# Mutations at the interface of a minibinder and a Klebsiella FidL-like protein

The target was a FidL-like membrane protein from Klebsiella.

Target sequence: MKKIKWLAFLLFFTGLPQQVNANANDKIVCEAKHSLYHGQFAIKATYRFIMNDNSGVILINGTAHLGPERYAISREVYFNYKRQSGDDYLLTSQRVYTNPIDTLPELLAQQHYPSFFLKENKKLNFLINSVNQTDYIISFVSTPLFYCNGE

Starting binder sequence: MPIIVIEATREQLIILAKILLKRLKKIKKKGKKGEFNIAIEFETPDGRYPIQGNIDEMIKQLEKILKELE

All structures and binding outcomes here were computed by a model, and none was measured experimentally.

## The first strand and the helix

Round 1 introduced I4S/I19F. Ile4, on the binder's first strand, had touched target His34, and Ile19, on its helix, target Ile137. Predicted binding improved, and the variant became the baseline, the design on which further mutations were made. Ser4 hydrogen-bonded to His34 and met target Pro144, while Phe19 spanned target Asn129, Ile137 and Leu145. The new bond, the broader ring or both may have helped.

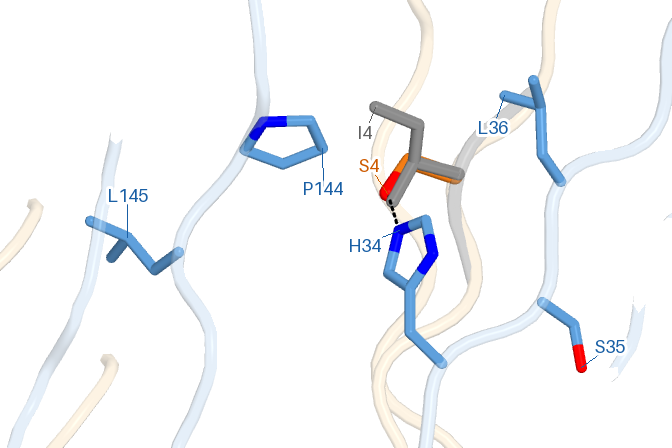
I4S near target His34 and Pro144, with the old side chain in gray, the new one in orange and target residues in blue. Here and below, any dashes link polar atoms that lie close in one sampled model; the description keeps to bonds found in a majority of the models.

Round 2, S4L/Q12E, replaced that serine and helix residue Gln12, which lay against target Tyr147 and hydrogen-bonded to target Asn149. Predicted affinity decreased sharply. Leu4 still touched His34 but could not bond to its side chain. Glu12 kept the glutamine's contacts but brought a negative charge close to target Asp135, so repulsion may have compounded the lost bond.

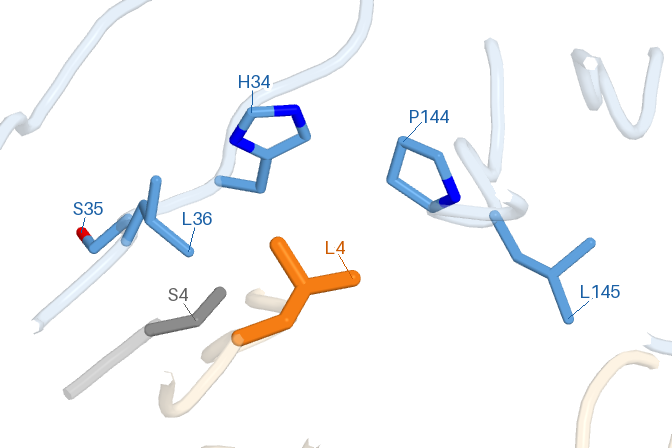
S4L beside target His34 and Pro144.

In round 3, M1Q/P2T/L20I altered Met1, which grazed target Tyr37 and His38, Pro2, which rested on His38, and helix residue Leu20, which met target Leu145. Predicted binding was essentially unchanged, and the baseline stayed. Thr2 bonded to His38 and touched target Leu36 without evident net benefit. Gln1 remained peripheral, and Ile20 preserved the hydrophobic contact.

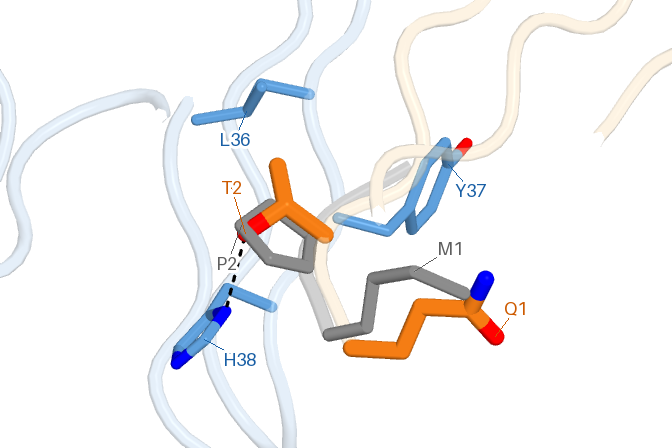
P2T and M1Q near target Leu36, Tyr37 and His38, with the old binder laid onto the new pose.

Round 4 combined S4L/Q12S/R23F, at binder positions that had hydrogen-bonded to target His34, Asn149 and Ser139, respectively. The variant ranked far lower. Those bonds disappeared: Leu4 and Ser12 merely touched the target, and Phe23 found no stable partner. The loss of polar pairing was a likely cause, though it could not be assigned to one mutation.

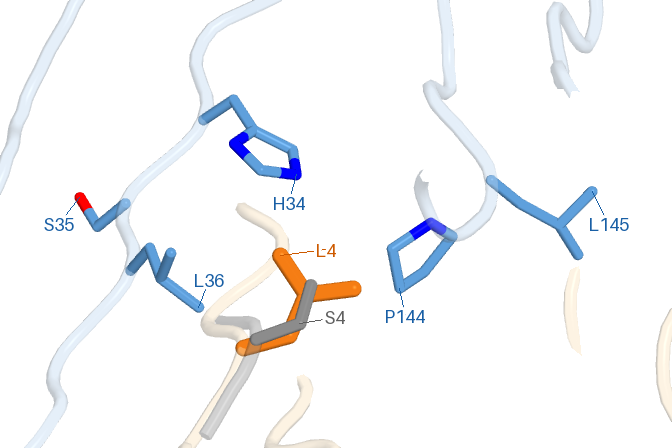
S4L with target His34, Leu36 and Pro144.

Round 5 tested I3G alone, in a strand residue whose backbone bonded to that of target Tyr37. Predicted binding was reduced. The bond persisted, so the contacts did not explain the result. Glycine is flexible and forms strands less readily than isoleucine, which may have loosened the binder's strand.

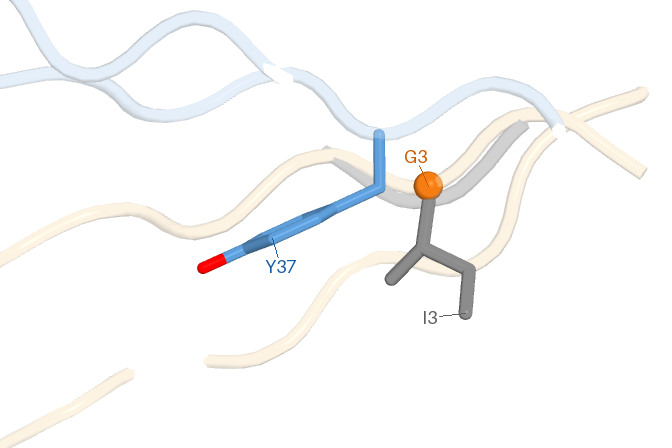
I3G opposite target Tyr37.

Round 6, S4E/I15V/L16E, changed the serine bonded to target His34 and two helix residues: Ile15, against target Val131 and Tyr147, and Leu16, against target Ile137, Leu145 and Tyr147. The predicted effect was strongly negative. Glu4 still bonded to His34 and Val15 kept its partners, but Glu16 retained only Tyr147. Placing a charge on this hydrophobic patch was a plausible, though not isolated, cause.

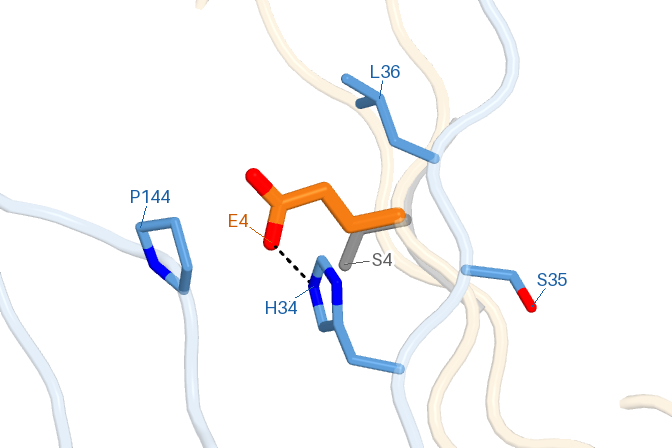
S4E among target His34, Leu36 and Pro144.

In round 7, V5L/L20D replaced Val5, which paired with the backbone of target Ser35 and leaned on target Tyr37, and Leu20, next to target Leu145. The design ranked lower. Leu5 preserved the pairing, whereas Asp20 touched target Pro144 instead of Leu145. Exchanging a hydrophobic contact for a carboxylate, which is costly to strip of water, probably contributed.

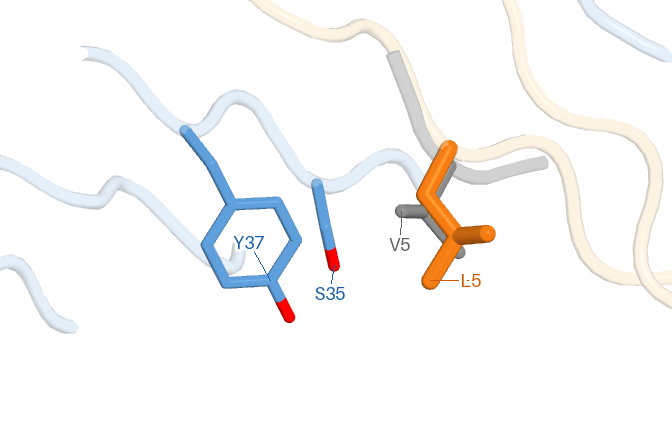
V5L facing target Ser35 and Tyr37.

Round 8 made P2S/V5E/R23W, where the old residues had contacted target His38, Ser35 and Tyr37, and Ser139, respectively. By the model, this variant was much less likely to bind. Glu5 kept the backbone pairing and even bonded to Tyr37, but Ser2 only skimmed the target and Trp23 made no lasting contact. As in round 4, an aromatic residue at position 23 lost the Ser139 bond, which may have mattered.

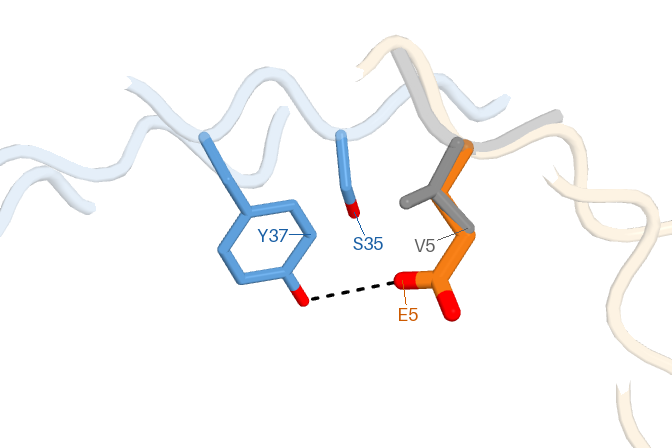
V5E facing target Ser35 and Tyr37.

Round 9, M1K/E7V/F19M, involved the loosely placed Met1, strand residue Glu7 beside target Lys33, and Phe19 over target Asn129, Ile137 and Leu145. Predicted affinity stayed about level, and the mutations were not kept. Each new residue had its predecessor's contacts, suggesting that a long hydrophobic side chain could stand in for the ring at position 19.

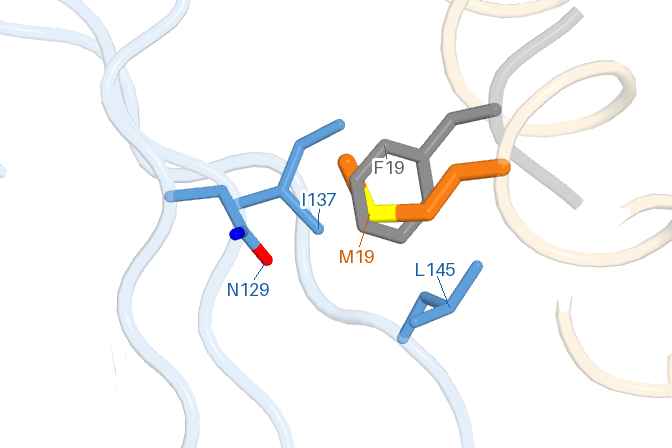
F19M over target Asn129, Ile137 and Leu145.

## Around the target's Thr143–Leu145 loop

Round 10 introduced I6Q/Q12R/L20Y. Binder Ile6 and Leu20 had both touched target Leu145, and Gln12 had engaged target Tyr147 and Asn149. Predicted affinity increased, and all three mutations entered the baseline. Gln6 and Tyr20 each hydrogen-bonded to the Leu145 backbone, with Gln6 also touching target Phe146 and the tyrosine lying along target Thr143, Pro144 and Leu145. Arg12 kept the Asn149 bond, and its charge may have suited nearby target Asp135. Satisfying the loop's polar backbone plausibly helped, but the contributions were not separated.

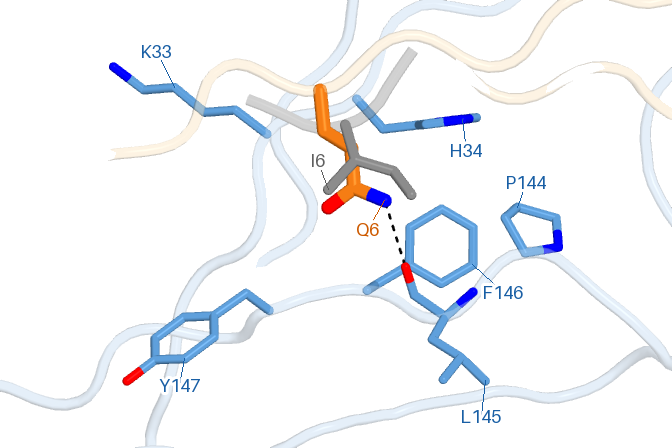
I6Q with target His34, Leu145, Phe146 and Tyr147.

In round 11, M1F/I3P/I38V changed the peripheral Met1, Ile3, paired with target Tyr37, and loop residue Ile38, which brushed target Leu36, Thr143 and Pro144. Predicted binding was greatly reduced. Phe1 had no steady partner, Val38 only grazed Thr143, and Pro3 kept a backbone bond to Tyr37. These small shifts explained little, although proline, with its constrained backbone and missing amide hydrogen, may have strained the strand.

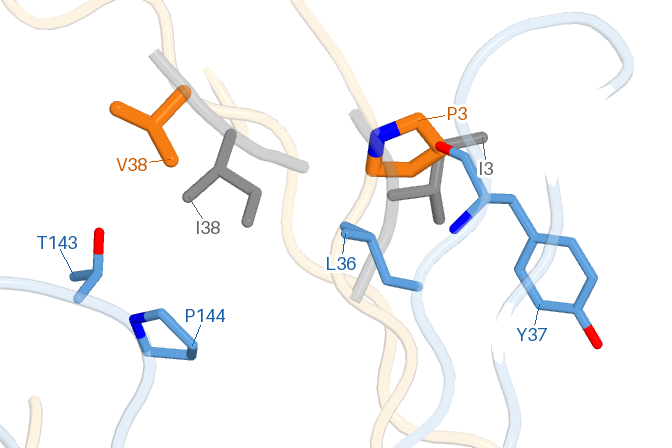
I3P and I38V near target Leu36, Tyr37, Thr143 and Pro144.

Round 12 tested I40D in the binder's second strand, where Ile40 rested against target Thr143 and Pro144. It ranked far lower, and the model could not place the binder reliably. This single mutation suggested that a charge was poorly tolerated here, either against the target loop or within the binder's own fold.

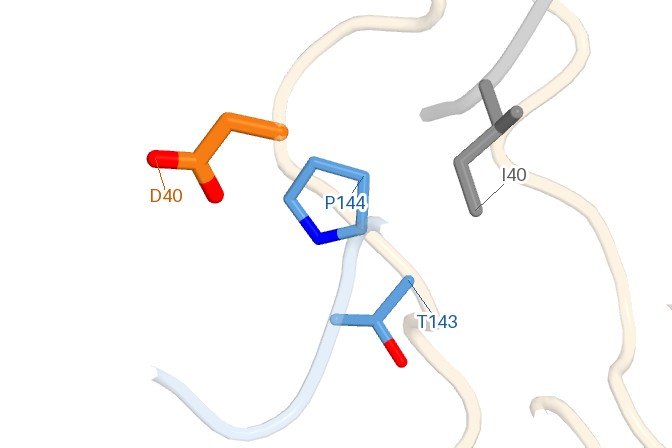
I40D near target Thr143 and Pro144, with the variant laid onto the earlier design's pose.

Round 13, I3K/Y20F, altered the residue paired with target Tyr37 and the tyrosine bonded to the backbone of target Leu145. Predicted affinity fell steeply, leaving no dependable arrangement from which to read contacts. Phenylalanine lacks the hydroxyl for that bond, but losing Ile3 had been costly by itself in round 5, so either mutation could have been responsible.

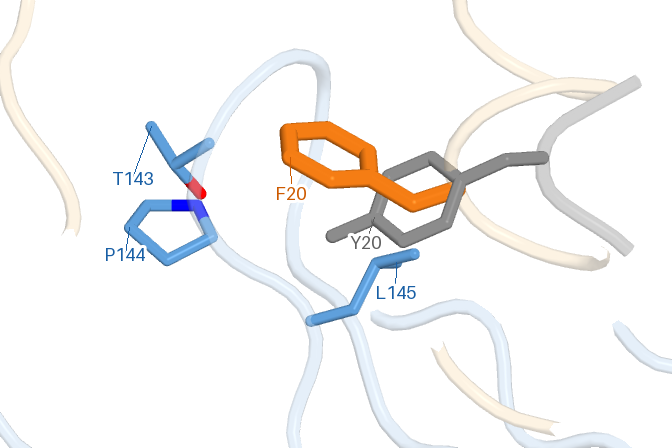
Y20F beside target Thr143, Pro144 and Leu145.

In round 14, P2M/Y20R replaced the proline on target His38 and the same tyrosine along the target loop. The predicted effect was large and negative. Met2 kept the His38 contact, while Arg20 bonded to the backbone of target Thr143 instead of Leu145 and no longer touched Pro144. A flexible, charged chain probably covered the loop less well than the ring.

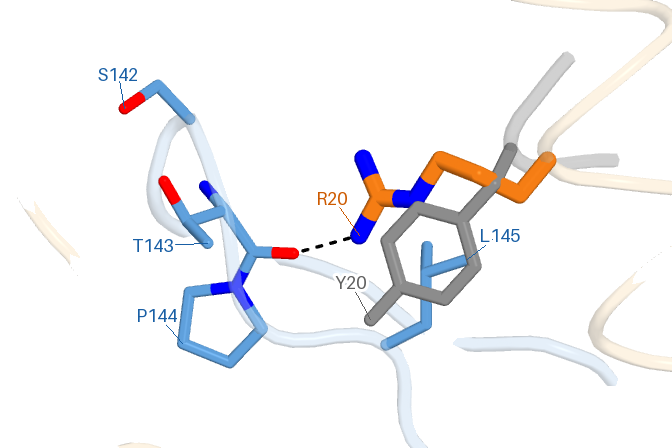
Y20R along target Ser142 to Leu145.

## The helix face and the binder's loop

Round 15 made I15L, at a helix position touching target Val131 and Tyr147. The ranking was about the same, and the baseline retained Ile15. Leu15 met Tyr147 but not Val131, suggesting that the latter contact was dispensable.

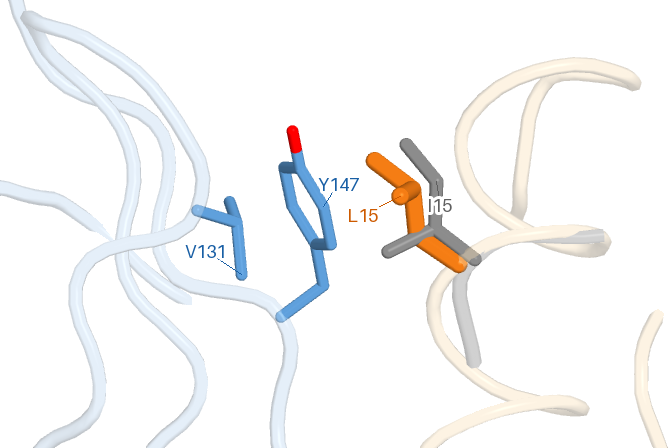
I15L near target Val131 and Tyr147.

Round 16 combined Q6E/Y20H/R23T. Binder Gln6 and Tyr20 had bonded to the backbone of target Leu145, and Arg23 to target Ser139. The model rated binding far less likely and gave no trustworthy placement. Charged glutamate cannot donate a hydrogen bond as glutamine does, and histidine and threonine are shorter than the residues they replaced, so several bonds may have been lost together.

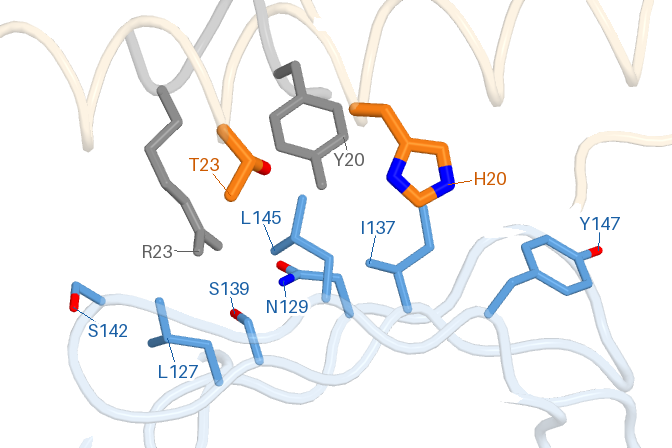
Y20H and R23T with target Asn129, Ser139, Ser142 and Leu145.

Round 17 tested F36M, in a binder loop residue that lay against target Thr143. Predicted binding improved, and the mutation was kept. Met36 only grazed Thr143, and binder Ile40 lost its contact there, but Arg23 gained a bond to the backbone of target Ser142, and Gln6 traded contact with target Phe146 for His34. The slimmer side chain may have let neighboring residues settle more favorably.

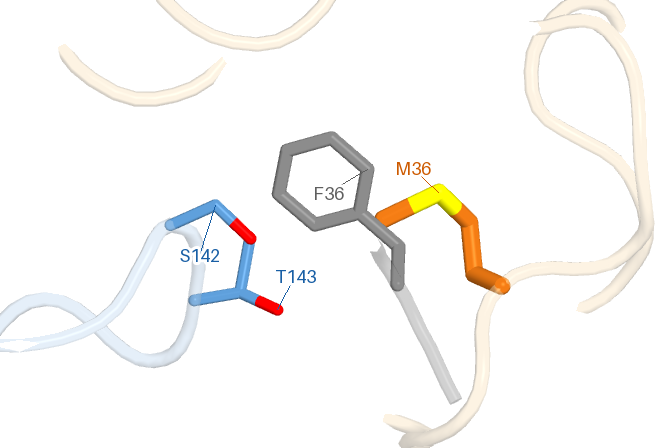
F36M beside target Ser142 and Thr143.

## The interface as a whole

The best design came from round 17 and carried I4S/I6Q/Q12R/I19F/L20Y/F36M. It ranked far higher than the start, and its interface was predicted with confidence.

Final binder sequence: MPISVQEATRERLIILAKFYLKRLKKIKKKGKKGEMNIAIEFETPDGRYPIQGNIDEMIKQLEKILKELE

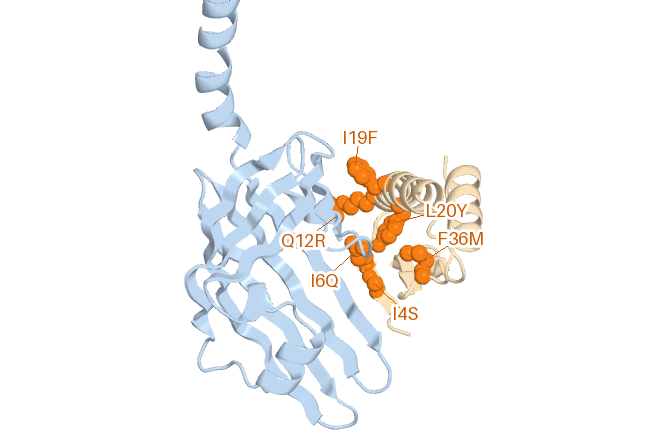
The final complex, with the target in pale blue, the binder in pale orange and side chains that differ from the start as orange spheres.

The predictions favored a binder strand paired with the backbone of target Ser35 and Tyr37 through the β-branched Val5 and Ile3. Polar side chains on that strand supplied further bonds, Ser4 to target His34 and Gln6 to the backbone of target Leu145 and Tyr147. On the helix, the model preferred hydrophobic residues at positions 15, 16 and 19 over target Val131, Ile137 and Tyr147, flanked by Arg12 bonding to target Asn149 and Arg23 to target Ser139 and Ser142. At the target loop, it favored the ring and hydroxyl of binder Tyr20, with methionine over phenylalanine at position 36.

The clearest things to avoid, by these predictions, were glycine at binder position 3 and aspartate at 40, each tested alone. Combined mutations argued less directly against proline or lysine at 3, leucine at 4, acidic residues at 12, 16 or 20, and replacing Tyr20 or Arg23.